Mutations in a minibinder against an HTH tetR-type domain-containing protein

The starting design was a 72-residue minibinder with this sequence: SYLENIIDELMFEVYYLLKDIFDPEEDDEFAVVMDSIDDMISSIEDLEETIEILKIIVEILKPLAEEKRRSR

Its target was an HTH tetR-type domain-containing protein: MSAAARGESAGNGGREKAGPDPKLTRAAIVDTAIGLADEAGVEALSMRRIADRMGVGAMSLYRHVPNKDALLAEMTDEVARRNPYPVPEPDWTWRDRVRVAADIDWRLYQQHPWVLFTFAVPRYNFGPHSLVCLAWLVEGFAELTDDPREATRMSLAVWSYIAGIALQQVSAAMLAKREGEHEDTSAFDALLEGTPRWPTPAGLAPLAGTGRGDLLDPVQLLRTGLTALCDGFAANR

This is the structural model for those sequences.
Amino acid sequence: MSAAARGESAGNGGREKAGPDPKLTRAAIVDTAIGLADEAGVEALSMRRIADRMGVGAMSLYRHVPNKDALLAEMTDEVARRNPYPVPEPDWTWRDRVRVAADIDWRLYQQHPWVLFTFAVPRYNFGPHSLVCLAWLVEGFAELTDDPREATRMSLAVWSYIAGIALQQVSAAMLAKREGEHEDTSAFDALLEGTPRWPTPAGLAPLAGTGRGDLLDPVQLLRTGLTALCDGFAANR
Amino acid sequence: SYLENIIDELMFEVYYLLKDIFDPEEDDEFAVVMDSIDDMISSIEDLEETIEILKIIVEILKPLAEEKRRSR
């Protein structure tokens, strides 16, 4: 066990050997940083907290990581590396690729909520593994268009929709955890339950009192929206 | 947090200034000074005070780093 990796001796009159901690690597720093971000979000991530988790002095990290932006970018691409899109089966259509990408990305966002923010910042996104994932979707959309810019726009639109639905759910889950599940139901839930908090606009009157059902189920919103988006792509050829 | 991000940026700047002054692989002073700064900053609870102290450290180190570059 490596609890003594702080670079100081506790032993037999000799201090711990001078020089870098032999288990300290850029990959290990990135892995530890991902774990901390999963626990507390990237806004709570600091070099000191990483060093503390690894049992080393903070100085040891700076020789391996050129700056915090580089660390965030590597964390982001490592998550992409861990969640690759598979080799497509021969009978898959571009729609099958969209479905598979959505399933994988959905799970990725549940495991690593902070990635919703780093994918949104261009300097943290589009590392090598993210580009491979993008190319995979673009290859699927080549069935619809021979314009690579159009295929890329379709791919980015799919990613944006998945992220938008995931952000909604992740944000609600994070607020519920902080408040200890004391969060009130929304005004929209109240409308659906028949106890509206505000006057109901005429366009929503048919929804009043009909119940929540699966209307706000994020998986259903994801599937319904991606189907509509893909129908639009197919129709605009 | 916002303040912790500023502290991280200042600590990176301190690190690079110390690299200009010392050789991290040859000079024992590099590790000792970085550890001393890390220990001092860890003892301060107020993040704004930490930032003020780090800015002072940066201002002390800058002319030393420039002097080292000129002596090459």

Every structure and outcome described here came from a computed prediction, and none from a laboratory measurement.

The binder sat on the target mainly through helix 1. Near its N-terminus, Ser1 made a backbone hydrogen bond with target Glu43, Glu4 paired with target Arg49, and Asn5 and Asp8 made polar contacts with target Lys68. Further along, binder Met11, Phe12 and Tyr15 gathered around target Tyr62, and Tyr16 met the target loop at Pro66. From helix 2, Met34 touched target Met59 and Asp38 touched target Ala58.

Variant 1. Met34→Phe, in binder helix 2, was strongly favored by the calculation and became the running best. Methionine had reached only target Met59, whereas the ring also lay against Ala58 and Tyr62, probably covering this nonpolar patch more fully. Elsewhere, binder Phe12 gained contact with target Val65, Tyr15 reached target Met59, and Asp27 formed a salt bridge with target Arg63. Binder Asp8 lost some packing against target Lys68.

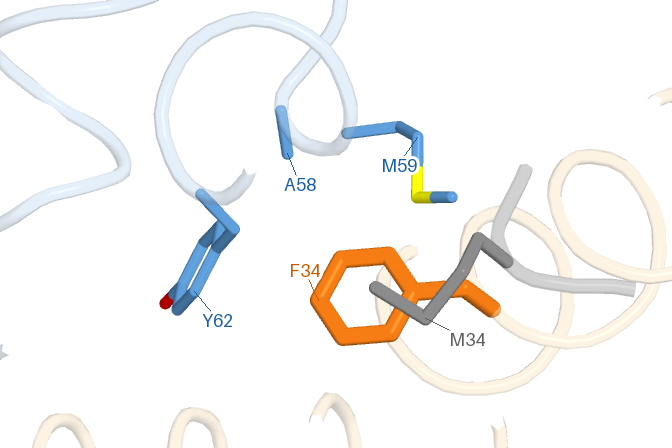
Met34→Phe beside target Ala58, Met59 and Tyr62, with the old side chain gray, the new one orange and the target's residues blue. These views use one predicted model apiece and draw its polar contacts as dashes; only those that persist from model to model count as bonds in the text.

Variant 2. Tyr15→Lys, in helix 1, was strongly disfavored against the running best. Tyrosine had rested on target Met59, Tyr62 and Arg63. Lysine kept Met59 and Tyr62 and added hydrogen bonds to the backbone of target Tyr62 and Val65, but lost Arg63. The new bonds apparently could not replace a broad ring, and a positive charge near that arginine may have added to the cost.

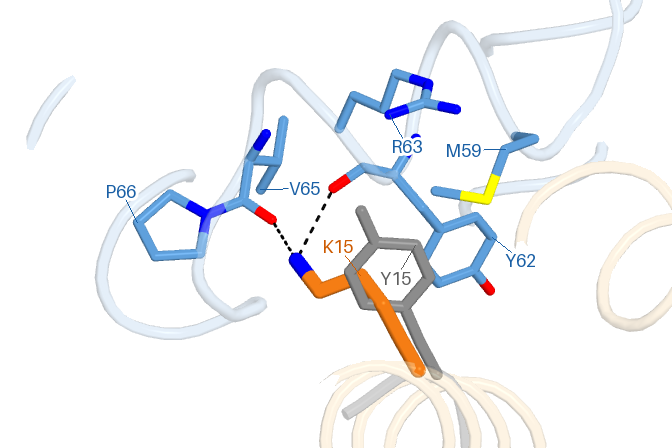
Tyr15→Lys with target Met59, Tyr62, Arg63, Val65 and Pro66.

Variant 3. Glu4→Leu, early in helix 1, made essentially no difference to the calculation and was not kept. The salt bridge with target Arg49 gave way to a nonpolar contact with target Ala44. Either the two interactions were of similar worth, or this position contributed little.

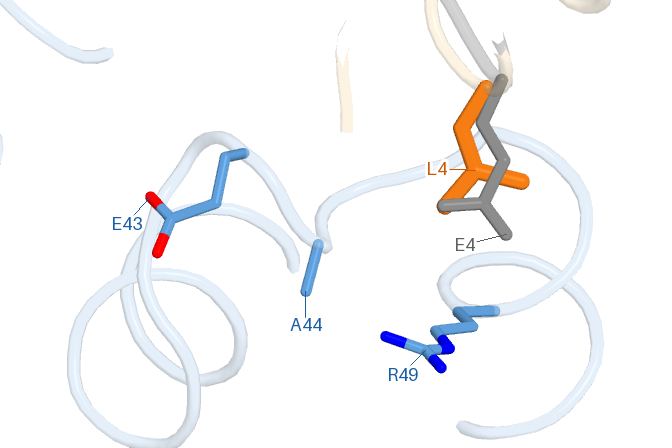
Glu4→Leu with target Glu43, Ala44 and Arg49.

Variant 4. Asp28→Trp, in helix 2, was disfavored and set aside. Aspartate had only grazed target Lys17, and tryptophan merely brushed target Ser2, so the large ring found no real surface to cover. Meanwhile the neighboring binder Asp27 lost its salt bridge with target Arg63, which may explain the decline.

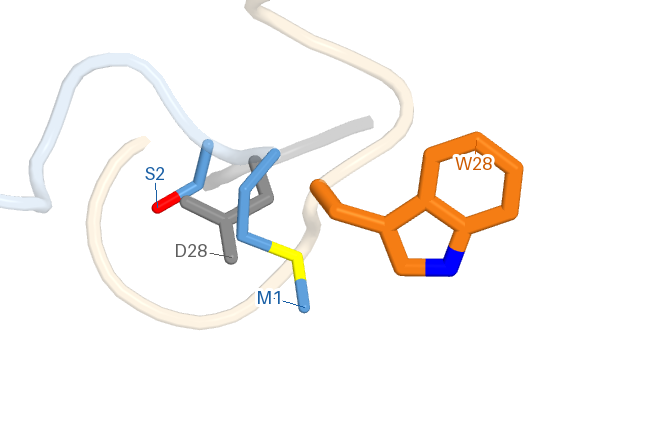
Asp28→Trp with target Met1 and Ser2, the old binder superimposed on the new pose.

Variant 5. Phe12→Lys, in helix 1, was heavily disfavored by the calculation. Phenylalanine had nestled among target Met47, Tyr62, Lys68 and the loop from Val65 to Asn67. The variant could not be placed reliably on the target, so no new contacts could be read. A charged, flexible chain was presumably a poor fit for a site that had enclosed an aromatic ring.

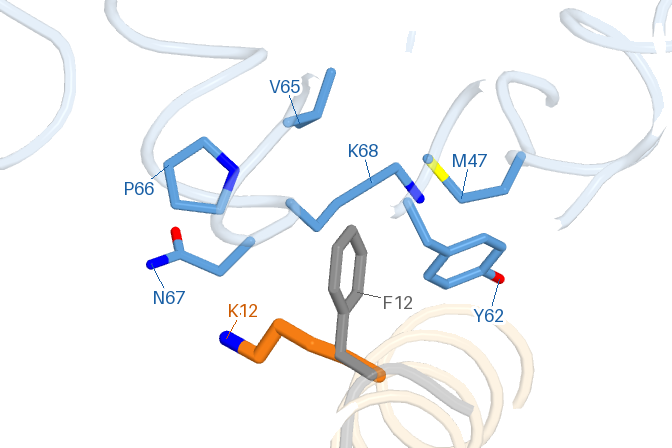
Phe12→Lys laid onto the earlier design's pose, with target Met47, Tyr62 and Val65 through Lys68.

Variant 6. Phe12→Met was also strongly disfavored. Methionine preserved the nonpolar character of the ring that had sat between target Met47, Tyr62 and the adjoining loop, yet the binder's placement was again uncertain. This suggested that hydrophobicity alone was insufficient, and that the ring's size or rigid shape mattered.

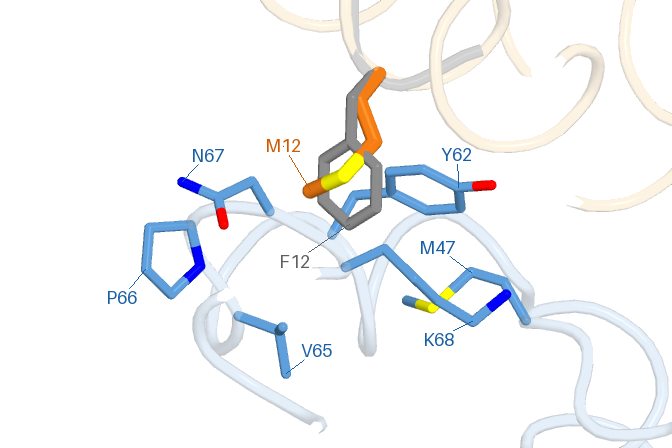
Phe12→Met overlaid on the earlier design's pose, with target Met47, Tyr62 and Val65 through Lys68.

Variant 7. With Ala31→Trp, in helix 2, the design was strongly disfavored. Alanine had sat against target Met59. Tryptophan kept that contact and reached target Arg15, while binder Asp8 regained packing against target Lys68. However, binder Tyr15 and Asp27 both lost hold of target Arg63, so the added bulk probably disturbed the fit against that target helix.

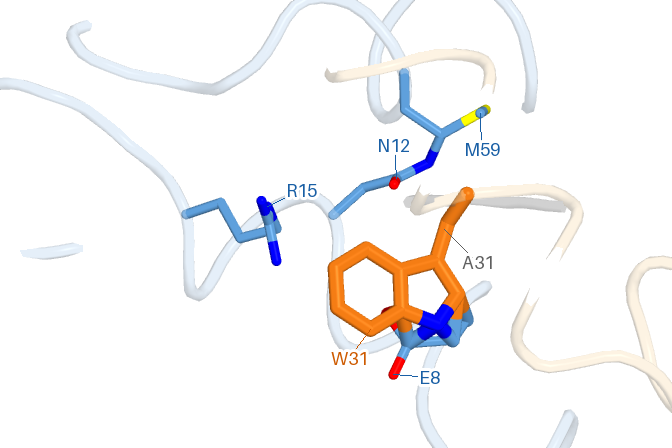
Ala31→Trp with target Glu8, Asn12, Arg15 and Met59, the old binder superimposed on the new pose.

Variant 8. Asp28→Lys came out about level with the running best, which stayed as it was. The faint contact with target Lys17 disappeared, and lysine found no consistent partner. That a charge reversal changed so little suggested that this helix 2 position lay outside the working interface, although it had not tolerated tryptophan.

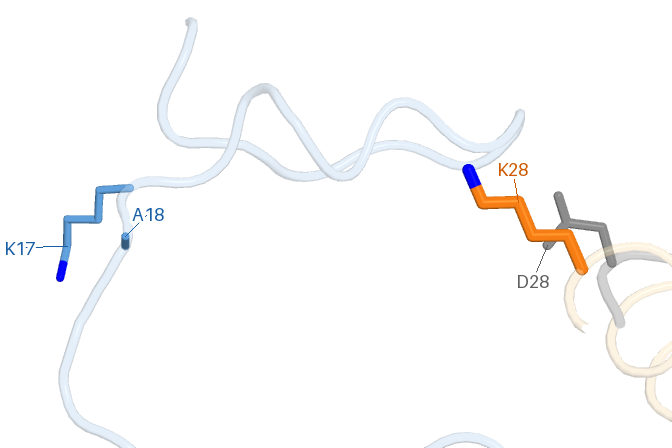
Asp28→Lys with target Lys17 and Ala18.

Variant 9. Asp8→Trp, in helix 1, was disfavored by a wide margin. Aspartate had fitted against target Ser46 and Met47, hydrogen bonding to the Met47 backbone and forming a salt bridge with Lys68. Tryptophan touched target Leu45, Met47, Lys68 and Leu71, and binder Asp39 gained a salt bridge with target Arg48. These additions apparently did not repay the loss of a small carboxylate suited to both a backbone amide and a positive charge.

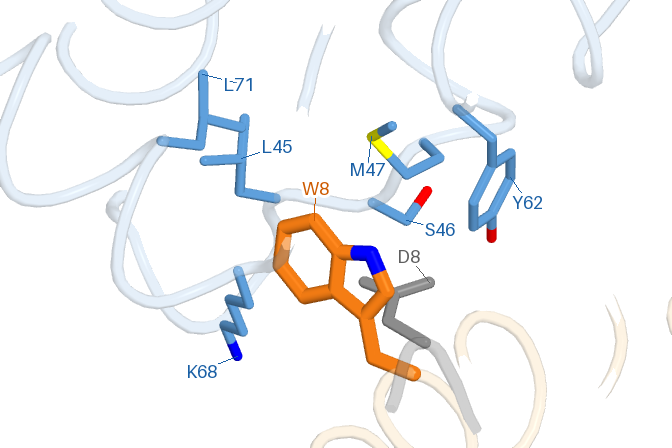
Asp8→Trp with target Leu45, Ser46, Met47, Tyr62, Lys68 and Leu71.

Variant 10. Tyr15→Leu was disfavored by the calculation and was not carried forward. Leucine held on to target Met59 and Tyr62 but, like lysine, lost Arg63. The penalty was milder than with lysine, consistent with a site that accepted nonpolar bulk more readily than positive charge but preferred the reach of tyrosine.

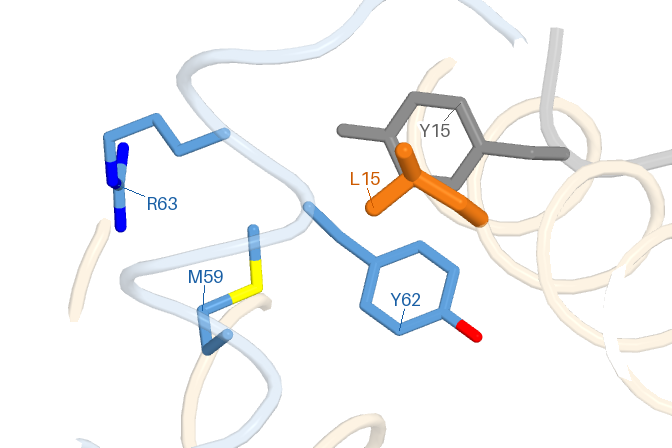
Tyr15→Leu with target Met59, Tyr62 and Arg63.

Variant 11. Asp27→Glu, in helix 2, was favored and joined Phe34 in the running best. Both acids formed a salt bridge with target Arg63, so the contacts alone did not explain the gain. The extra methylene of glutamate may have let the charges meet with less strain.

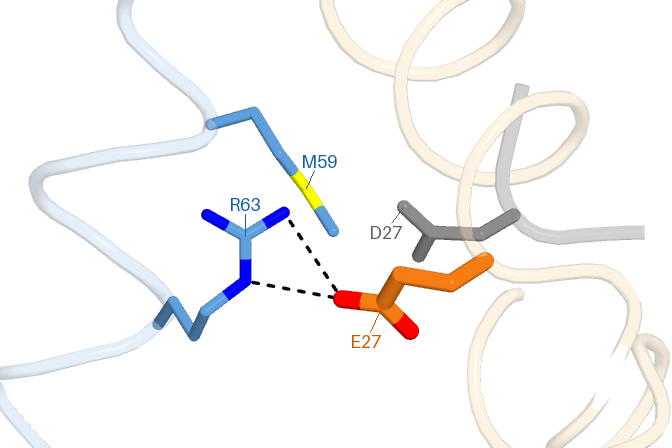
Asp27→Glu with target Met59 and Arg63.

Variant 12. Phe12→Val was strongly disfavored against the updated running best. No dependable arrangement of the complex emerged. The short, branched valine probably could not span the space from target Met47 and Tyr62 to the loop around Pro66, and it is also generally less comfortable in a helix.

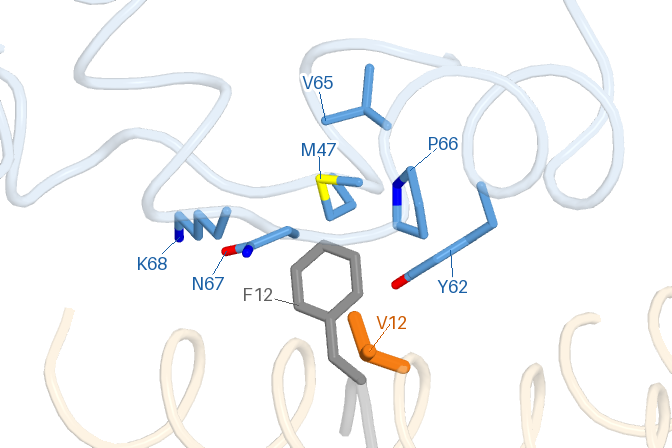
Phe12→Val with target Met47, Tyr62 and Val65 through Lys68.

Variant 13. Ala31→Leu was disfavored, and alanine stayed. Leucine touched target Met59 just as alanine had, but further along helix 2, Asp35 lost its hydrogen bond to the target Met59 backbone and Asp38 lost contact with target Ala58. Together with the tryptophan result, this suggested that a small residue here let the helix lie close to the target.

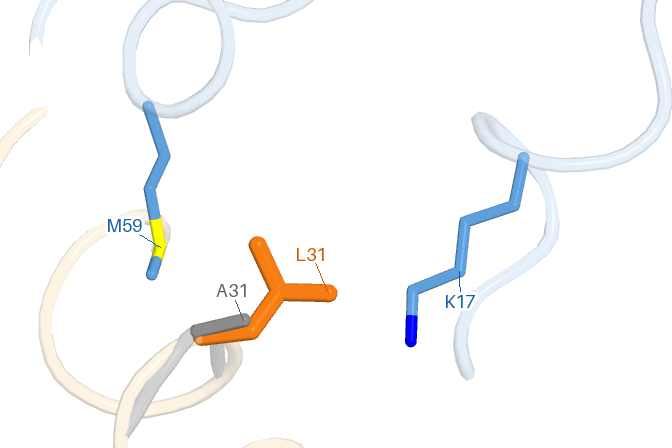
Ala31→Leu with target Lys17 and Met59, the old binder superimposed on the new pose.

Variant 14. Asp38→Phe, in helix 2, was favored by the calculation and was carried forward with Glu27 and Phe34. Aspartate had formed a salt bridge with target Arg48 and touched Ala58. The ring gave up that charge pair and spread across target Arg48, Ala51, Ala58 and Tyr62. Binder Asp35 gained a hydrogen bond to the target Ala58 backbone, while Ser42 exchanged its hydrogen bond with target Arg48 for simple packing. The wider nonpolar contact seemed to outweigh the polar losses.

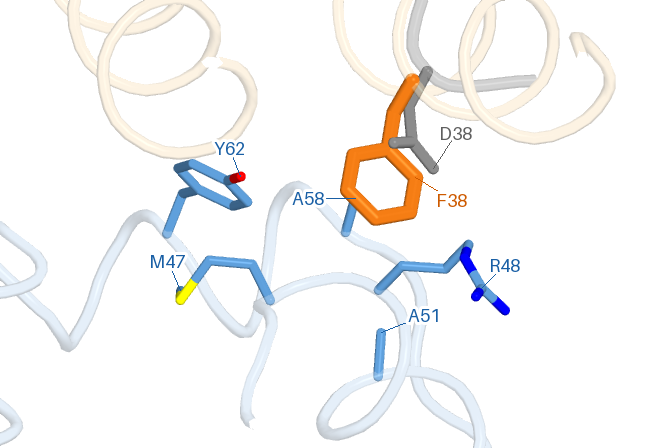
Asp38→Phe with target Met47, Arg48, Ala51, Ala58 and Tyr62.

Variant 15. Phe12→Ile was strongly disfavored, leaving the running best unchanged. Isoleucine retained only target Tyr62, losing Met47 and the stretch from Val65 to Lys68. Binder Tyr16 also lost its hydrogen bond to the target Pro66 backbone, and Ser42 parted from target Arg48, although Asp8 gained packing against target Lys68. A branched aliphatic chain apparently could not fill the ring's place.

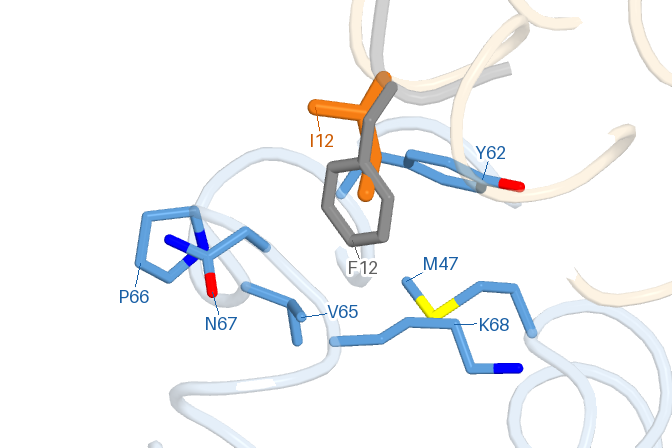
Phe12→Ile with target Met47, Tyr62 and Val65 through Lys68.

The best design overall was variant 14, combining Asp27→Glu, Met34→Phe and Asp38→Phe. The calculation strongly favored it over the start, and its interface was predicted with confidence. Its sequence was: SYLENIIDELMFEVYYLLKDIFDPEEEDEFAVVFDSIFDMISSIEDLEETIEILKIIVEILKPLAEEKRRSR

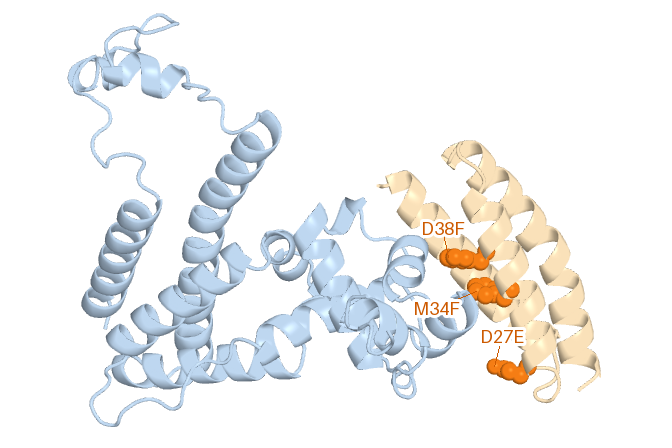
The whole final complex, with the target pale blue, the binder pale orange and the side chains that differ from the start as orange spheres.

Against this target, the predictions favor a binder that surrounds target Tyr62 with aromatic side chains. On helix 1, they prefer phenylalanine at position 12, between target Met47 and the Val65 to Asn67 loop, and tyrosine at 15, reaching target Met59 and Arg63. On helix 2, they prefer phenylalanines at 34 and 38, covering the surface around target Ala58. Acids flank this core, with binder Asp8 meeting target Lys68 and the Met47 backbone, and binder Glu27 meeting target Arg63. Position 31 fares best as a small alanine.

The predictions disfavor aliphatic or positively charged replacements at binder positions 12 and 15, added bulk at 31, and tryptophan at 8 or 28. Leucine at 4 and lysine at 28 are tolerated without benefit. A larger side chain is expected to help binding where it covers nonpolar target surface while preserving the salt bridges to target Arg63 and Lys68.